# Side-chain edits in a nanobody against a pentapeptide repeat protein

The starting design is a nanobody (VHH) of 123 residues, modelled against a pentapeptide repeat-containing protein from Aurantimonadaceae.

Target sequence: MNFNVRPLAEARPPHEFDFEGAVLRTLDFTGINFTSANLKRTDARKTIFARVNFRNADLTGADLRGADLTGARNLTIEQLQSAVIDETTRLPDYIDRSKLTLAAAG

Starting nanobody: QVKLEESGGGSVQAGGSLRLSCAASGHISSEFFMGWFRQVPGKEREGVARIVSKQDYIWYADSVRDRFTISQDNAKNTVYLQMNSLKLEDTAIYYCTLIDFGRGSGKVLQQVWGQGTQVTVSS

Here is the predicted structure of the unmutated complex.
Amino acid sequence: MNFNVRPLAEARPPHEFDFEGAVLRTLDFTGINFTSANLKRTDARKTIFARVNFRNADLTGADLRGADLTGARNLTIEQLQSAVIDETTRLPDYIDRSKLTLAAAG
Amino acid sequence: QVKLEESGGGSVQAGGSLRLSCAASGHISSEFFMGWFRQVPGKEREGVARIVSKQDYIWYADSVRDRFTISQDNAKNTVYLQMNSLKLEDTAIYYCTLIDFGRGSGKVLQQVWGQGTQVTVSS
């Protein structure tokens, strides 16, 4: 029997979180897979995103001041530039801070 | 008013197994995630394993991958952590936690924590 089998990834799509505009302050999301998550305009100040997977996540306008992104995976300069970050935002080691434009200097 | 109660902790020899349980009570939406963190006193809490309701998504810390298994009994709103091949470094207080996110857009989310259960691994 030969039939059109959908790829396994489509049968088990990545979980998509829709947090647009949510207040996430101080929550601990360590290790969560936020692939394709909608994090637009979240208040994520001091939120713990340690080791979170940000592949294709939309961080536009997210407030990440004081957030902990240490060990975050698949985080890009473009994503960070779209968000609000400052000198208190902790970034993974592979992010070159000199390539970022901070929203405001303290 | 969600409450979490952990059980199943205790002492075990290295190489042994334990099974932790976390029962959630109170009103919870159909969309939440539960998980386990652990903490050695004086150190930062670290995530161990997490599951989204209905087992759509499971995550493990690298240090426990292939040794620990998280699962869920939907009928009882209970999450389990089967811990096999335990090592000395697994000794910690294990905390269950829950975030109810429903449709999280525009909401103030909160995280609920259990009181903790001690796991002690000895050689």
């Amino acid at each position: 029997m030969n039939f059109n089998v959908r790829p396994l990834a489509e049968a088990r799509p990545p979980h998509e979180f829709d947090f647009e505009g949510a207040v996430l302050r101080t929550l601990d999301f360590t290790g969560i897979n936020f692939t394709s998550a909608n994090l637009k305009r979240t208040d994520a100040r001091k939120t713990i995103f340690a080791r979170v997977n940000f592949r294709n996540a939309d961080l536009t306008g997210a407030d990440l001041r004081g957030a902990d992104l240490t060990g975050a995976r698949n985080l890009t300069i473009e994503q960070l530039q779209s968000a609000v970050i400052d000198e208190t935002t902790r970034l993974p080691d592979y992010i070159d801070r000199s390539k970022l434009t901070l929203a405001a200097a303290g | 008013q969600v409450k979490l109660e952990e059980s199943g902790g205790g002492s075990v020899q290295a190489g042994g197994s334990l099974r932790l349980s976390c029962a959630a009570s109170g009103h919870i939406s159909s969309e939440f995630f539960m998980g386990w963190f652990r903490q050695v006193p004086g150190k930062e809490r670290e995530g161990v394993a997490r599951i989204v309701s209905k087992q759509d998504y499971i995550w493990y810390a690298d240090s426990v991958r292939d040794r620990f298994t998280i699962s869920q009994d939907n009928a009882k709103n209970t999450v389990y952590l089967q811990m096999n091949s335990l090592k000395l470094e697994d000794t910690a207080i294990y905390y269950c936690t829950l975030i109810d996110f429903g449709r999280g857009s525009g909401k103030v989310l909160q995280q609920v924590w259990g009181q903790g259960t001690q796991v002690t691994v000895s050689s």

All structures and outcomes here are predictions, with no affinity measurements behind them. Numbering is sequential along each chain, rather than by an antibody scheme.

The nanobody sits against target loops. Its CDR3 forms backbone hydrogen bonds with the target's D18, E20 and V23, while binder residues F33, I99, F101 and L109 meet a hydrophobic patch that includes the target's F17, F19 and F29. CDR2 lies over the target's G31 and I32.

Each round edits the current lead, initially this design, and is compared with it. Edits are kept only where stated.

## Round 1: L109->Y/Q111->V

In CDR3, L109 touches the target's F19 and L24 and pairs with its V23 backbone; Q111 hydrogen-bonds to the target's D28 backbone. The variant is expected to be a weaker binder. It cannot be placed reliably. Tyrosine may crowd the patch, and valine has no hydrogen-bonding side chain, but either edit could be responsible.

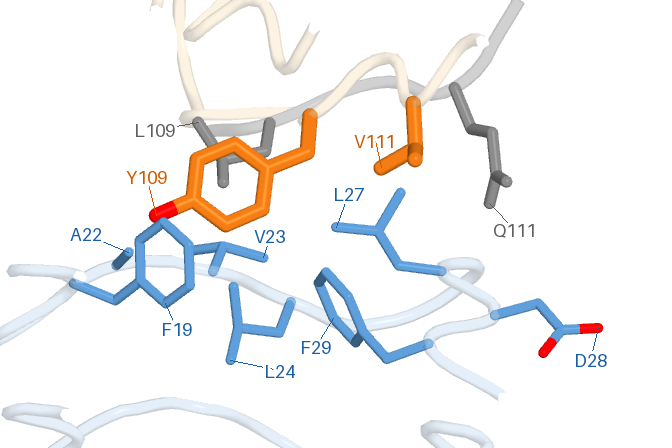
L109->Y/Q111->V near target F19, L24 and D28, with old side chains gray, new ones orange and target residues blue. Here and below, any dashes link polar atoms that lie close in one sampled model; a bond that most other predictions lack is treated as absent in the text.

## Round 2: F33->R

CDR1's F33 rests against the target's F17, F29 and I32. With arginine, the modelled interface deteriorates sharply. No dependable pose emerges, probably because a charge suits this hydrophobic site poorly.

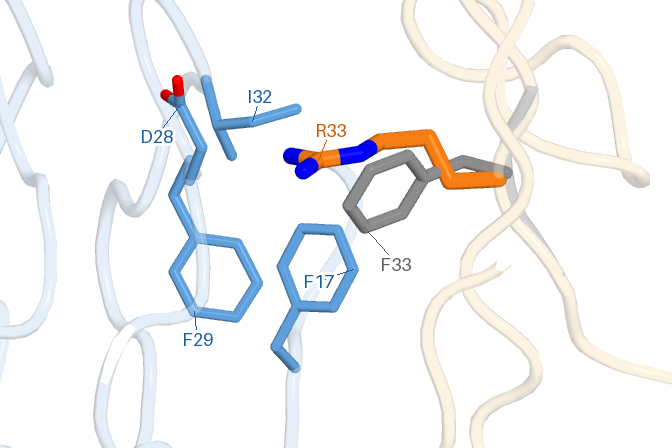
F33->R, overlaid on the earlier pose, with target F17, F29 and I32.

## Round 3: L109->V

The leucine contacting the target's F19, V23 and L24 is now edited alone. A weaker binder is expected. Its placement is uncertain; shorter, beta-branched valine may fill the site less well.

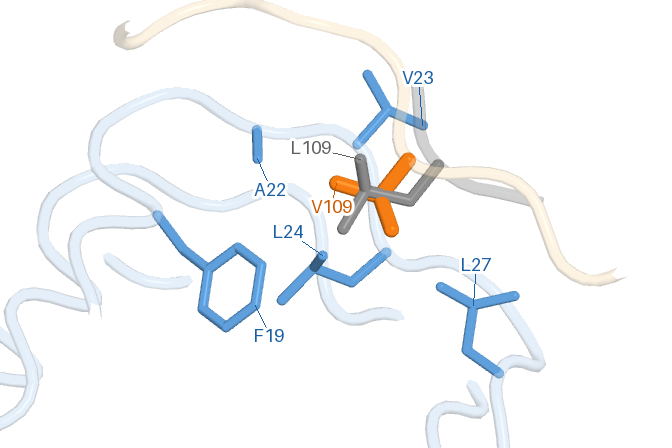
L109->V beside target F19, V23 and L24.

## Round 4: Y57->H/S105->F

CDR2's Y57 touches the target's I32 and hydrogen-bonds to its G31 backbone. CDR3's S105 bonds to the backbone at target D18 and E20. The modelled interface deteriorates, and the pose is unresolved. Histidine may lack tyrosine's reach, or phenylalanine may suit the acidic neighbours poorly.

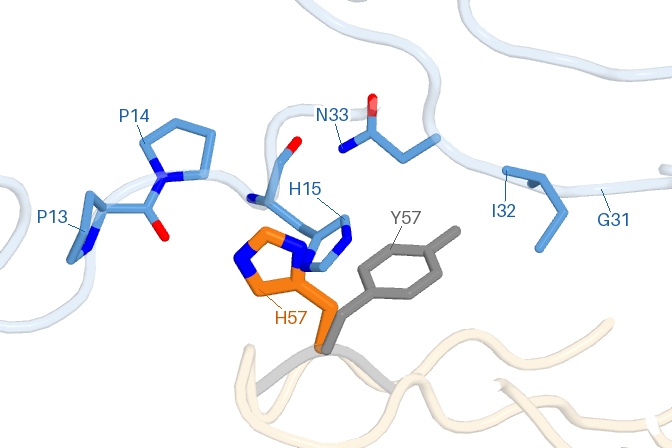
Y57->H, overlaid on the earlier pose, with target G31, I32 and N33.

## Round 5: I99->L

I99 in CDR3 leans on the target's F29. Its isomer is expected to make a weaker binder. With no trustworthy pose, a preference for isoleucine's branching is only an inference.

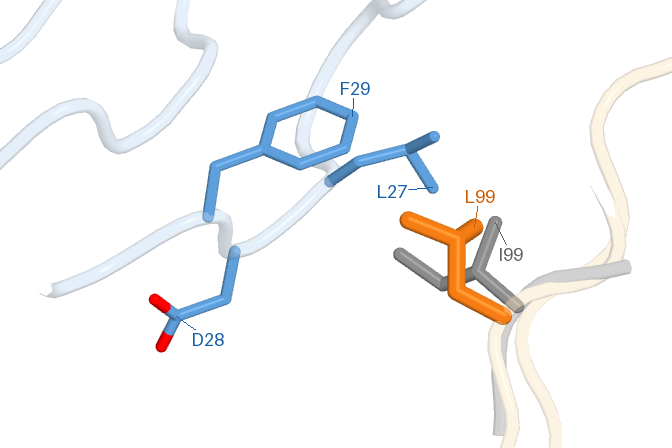
I99->L, overlaid on the earlier pose, with target L27, D28 and F29.

## Round 6: E31->I

CDR1's E31 makes no consistent contact with the target. The modelled interface deteriorates with this edit. The variant finds no reliable position, and the contacts offer no explanation.

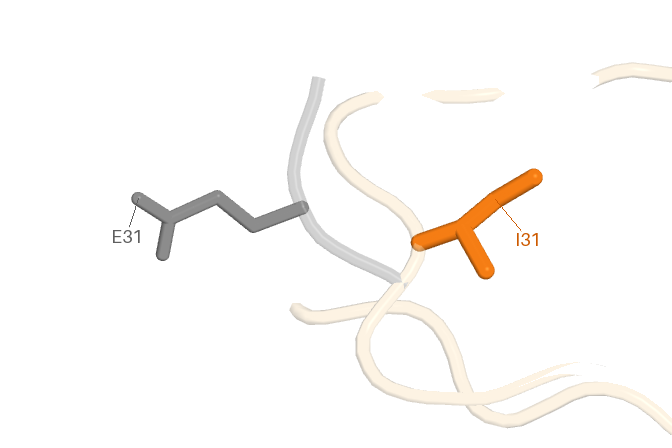
E31->I, overlaid on the earlier pose, with no target residue close enough to draw.

## Round 7: F32->Y/S105->R

CDR1's F32 has no lasting target contact, while S105 bonds to the backbone at target D18 and E20. This variant is expected to be a stronger binder and becomes the current lead, keeping both edits. Y32 likewise stays clear, but R105 lies against both acidic residues and forms salt bridges with them. Charge complementarity is the likely reason, although a contribution from Y32 cannot be excluded.

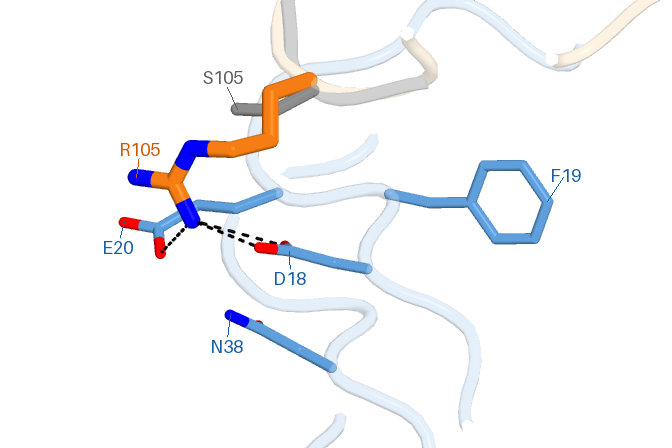
S105->R beside target D18 and E20.

## Round 8: I99->L

In the current lead, I99 touches the target's L27 as well as F29. The modelled interface deteriorates. Leucine keeps only F29 and the pose moves, separating binder F33 from target F17 and binder L109 from target L27. Isoleucine's shape may help seat its neighbours.

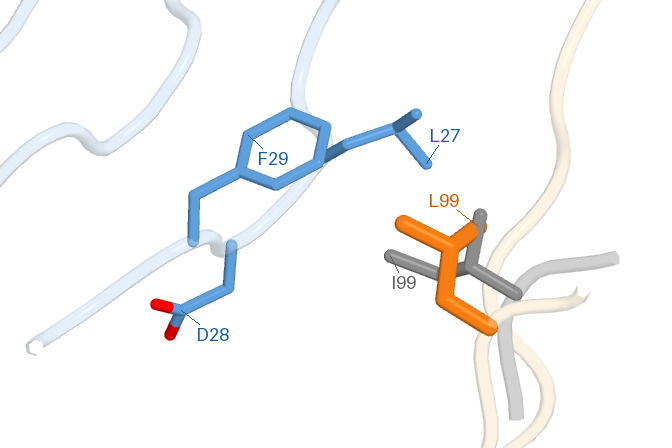
I99->L near target L27 and F29.

## Round 9: D56->Y/K107->P

CDR2's D56 has no regular target contact; CDR3's K107 pairs with the target's V23 backbone. A much weaker binder is expected. No convincing pose is found. Proline lacks an amide hydrogen and restricts the backbone, which could disrupt that pairing, though the tyrosine may also contribute.

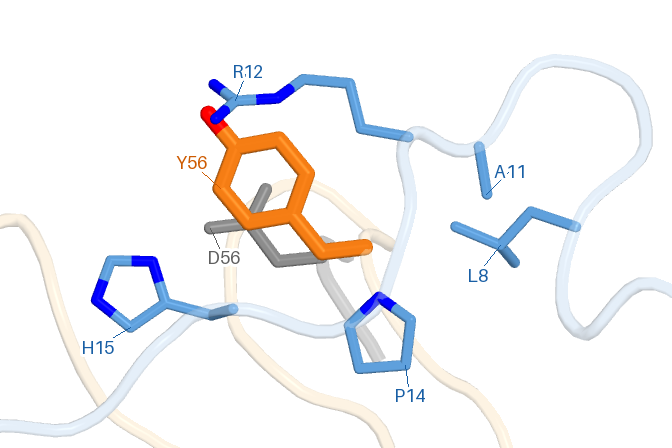
D56->Y near target R12, P14 and H15.

## Round 10: F101->P/V108->A

In CDR3, F101 contacts the target's H15, F17 and F19, and V108 its V23. The modelled interface deteriorates. A108 retains V23, but P101 reaches only F19. The pose shifts, bringing binder E31 against target H15 and binder F33 against target F34. These additions apparently do not compensate, and the missing aromatic ring is a plausible cause.

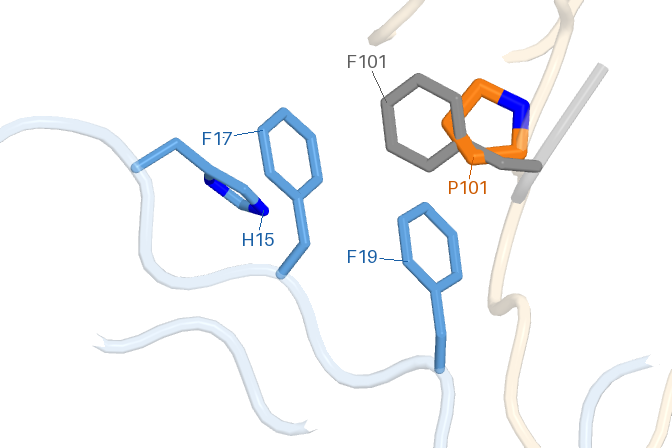
F101->P with target H15, F17 and F19.

## Round 11: I58->T

I58 in CDR2 has no persistent contact with the target. The variant is expected to be a much stronger binder and becomes the current lead. T58 makes no steady contact either. Its neighbour W59 now meets the target's R51, while binder L109 leaves target F19. Threonine may help position CDR2, but the contacts do not explain so large a gain.

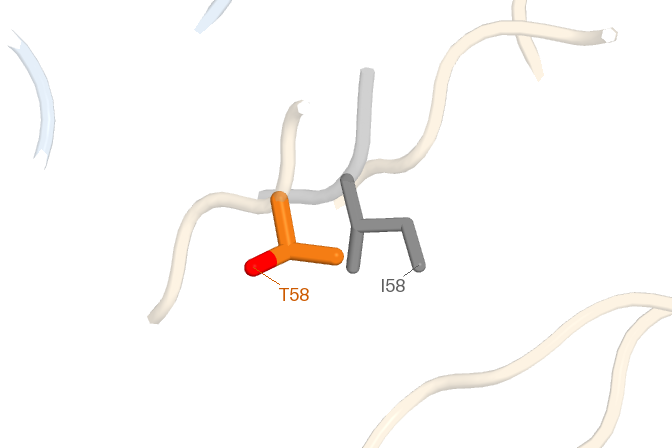
I58->T, with no target residue close enough to draw.

## Round 12: D56->G/L109->V

D56 just grazes the target's R12; L109 touches its L24 and L27 and pairs with its V23 backbone. The modelled interface deteriorates markedly. G56 has no steady contact, while V109 keeps leucine's partners and adds F19. Binder R50 gains a salt bridge to target D28 and contact with F29, but binder Y57 loses target G31 and I32, and binder F33 loses target F19. Glycine may loosen CDR2, although valine already fared poorly alone.

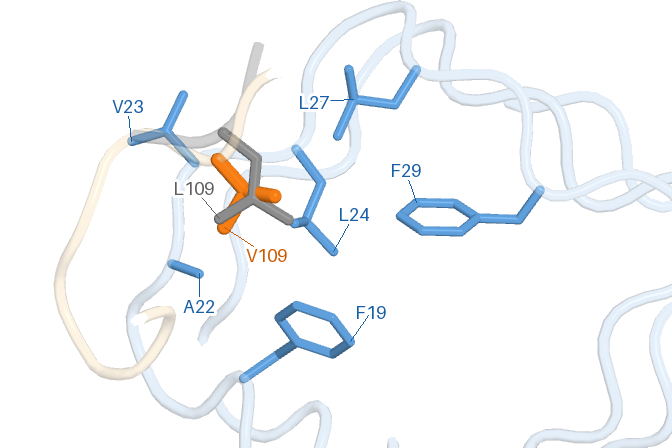
L109->V among target F19, V23, L24 and L27.

## Round 13: K107->N/V108->D

K107 pairs with the target's V23 backbone, and V108 rests against that valine. The pair of edits is expected to give a weaker binder. Both contacts survive, and binder L109 regains target F19. Aspartate beside a hydrophobic residue, or reduced positive charge near an acidic loop, could be the cost.

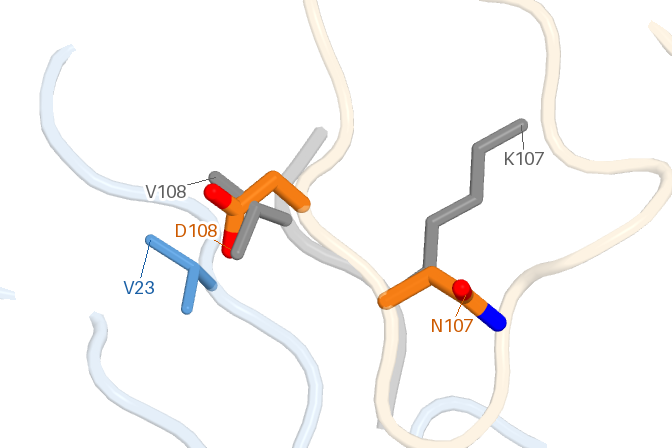
K107->N/V108->D beside target V23.

## Round 14: I99->L/V108->N

I99 contacts the target's L27 and F29, and V108 its V23. Here the modelled interface deteriorates substantially. N108 keeps V23, but L99 loses L27. Although binder L109 gains target F19, binder F33 loses it, and binder Y57 parts from target G31 and I32. Leucine's poorer fit may suffice, leaving asparagine's role unclear.

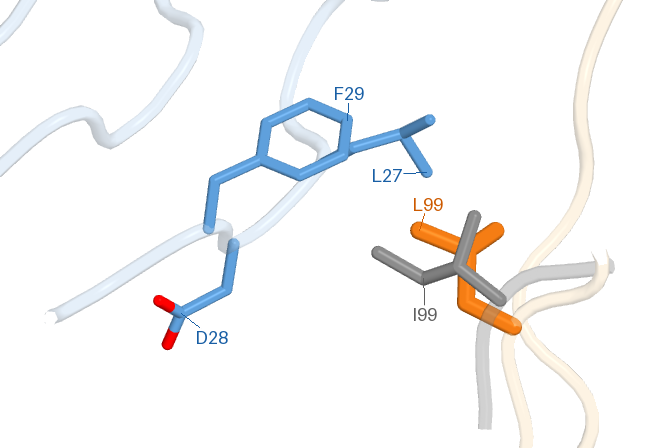
I99->L with target L27 and F29.

## Round 15: I99->L/L109->V

Both original residues touch the target's L27, with I99 also meeting F29 and L109 meeting V23 and L24. The variant is expected to be a far weaker binder. L99 loses L27, V109 adds F19, and the pose shifts. Binder F33 loses target F19 and F29, and binder R50 its hydrogen bond to target D28. The reshaped hydrophobic cluster seems to fit less well.

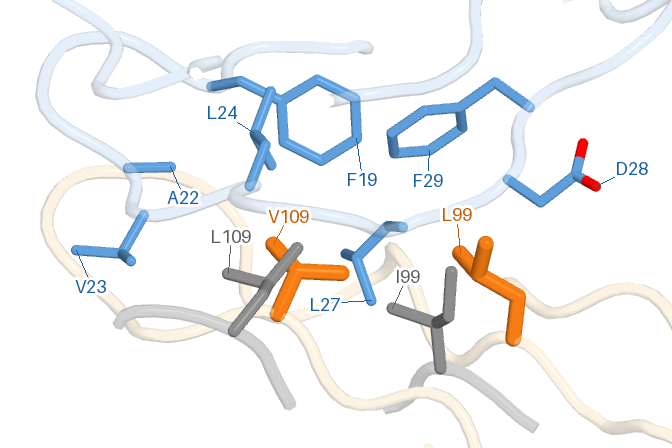
I99->L/L109->V with target F19, L24, L27 and F29.

## Round 16: K107->V

K107 engages the target's V23 through backbone alone. With valine, the modelled interface deteriorates greatly. The pairing persists; binder W59 gains a hydrogen bond to target G31, and binder L109 reaches target F19. However, binder R50, W59 and I99 lose target D28, R51 and L27, respectively. Lysine's charge or backbone preferences may support the overall seating.

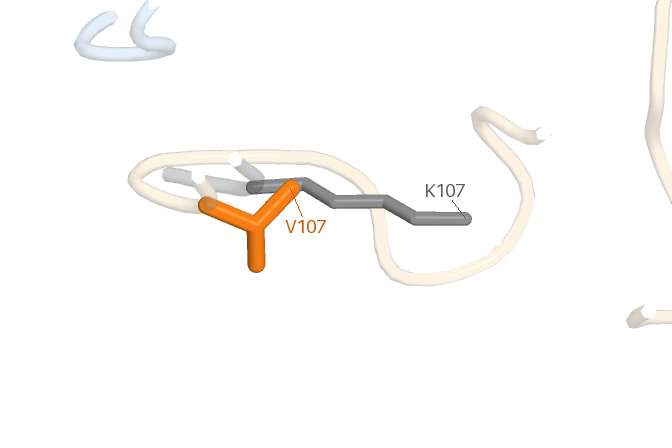
K107->V, with no target residue close enough to draw.

## Round 17: I99->L

I99, spanning the target's L27 and F29, is edited alone in the lead carrying T58. A much weaker binder is expected. Leucine again misses L27, while binder Q55 loses target H15 and binder W59 loses target R51. Branching at this position appears to influence even distant CDR2 contacts.

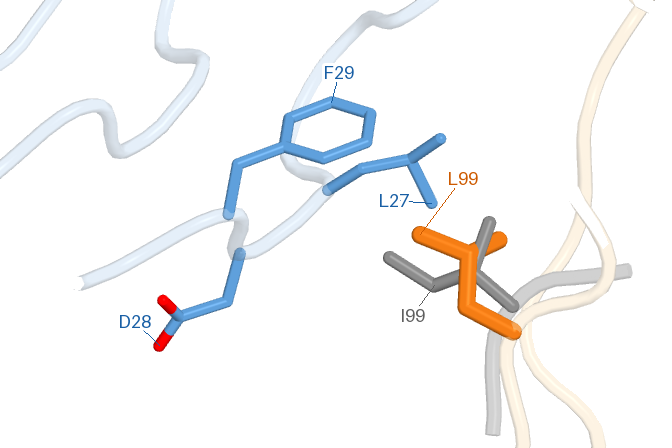
I99->L next to target L27, D28 and F29.

## Round 18: R105->N

R105 forms salt bridges with the target's D18 and E20 and pairs with the D18 backbone. The modelled interface deteriorates steeply. Asparagine preserves the pairing and touches E20, and binder L109 gains target F19, but the salt bridges vanish. This isolated edit supports a real role for arginine's charge and reach in the model.

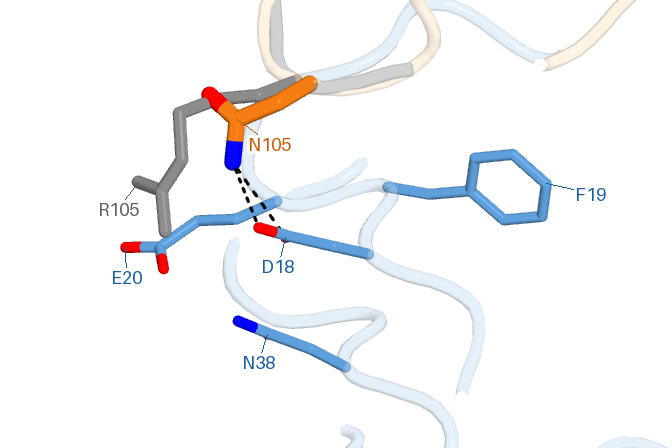
R105->N beside target D18 and E20.

## The final design

The best design comes from round 11 and carries F32->Y/I58->T/S105->R. It has a confidently modelled interface and is expected to be a much stronger binder than the start.

Final nanobody: QVKLEESGGGSVQAGGSLRLSCAASGHISSEYFMGWFRQVPGKEREGVARIVSKQDYTWYADSVRDRFTISQDNAKNTVYLQMNSLKLEDTAIYYCTLIDFGRGRGKVLQQVWGQGTQVTVSS

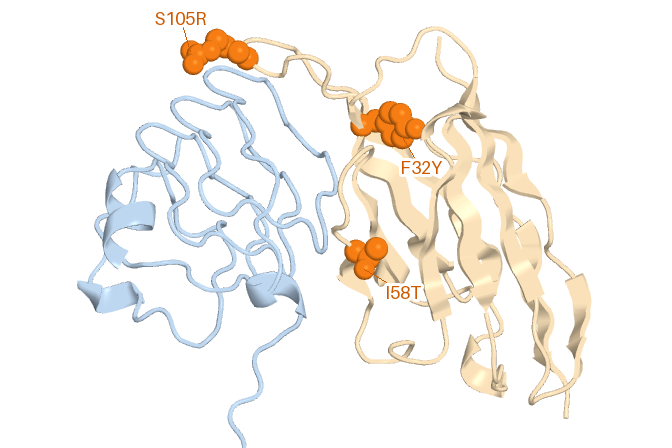
The final complex, with the target pale blue, the binder pale orange and side chains differing from the start as orange spheres.

## What the predictions favor

The target's hydrophobic patch, spanning F17, F19, L24, L27, F29 and I32, favors closely fitted nonpolar side chains: aromatic rings at binder positions 33 and probably 101, isoleucine at 99 and leucine at 109. Its acidic D18 and E20 favor arginine at binder position 105. The adjoining CDR3 backbone pairs with the target's E20 and V23, with lysine preferred at 107 and valine unsurpassed at 108.

In CDR2, R50, Y57 and W59 cover the target's D28 to N33 stretch, and threonine at 58 helps without steady contact of its own. Binder R45 and Q111 also engage target D28.

The predictions argue against a charge at binder position 33, a neutral replacement for R105, altered branching at 99 or 109 and, less certainly, proline at 101 or 107. An added contact is no guarantee of improvement: binder position 109 reaches target F19 in several variants expected to bind more weakly.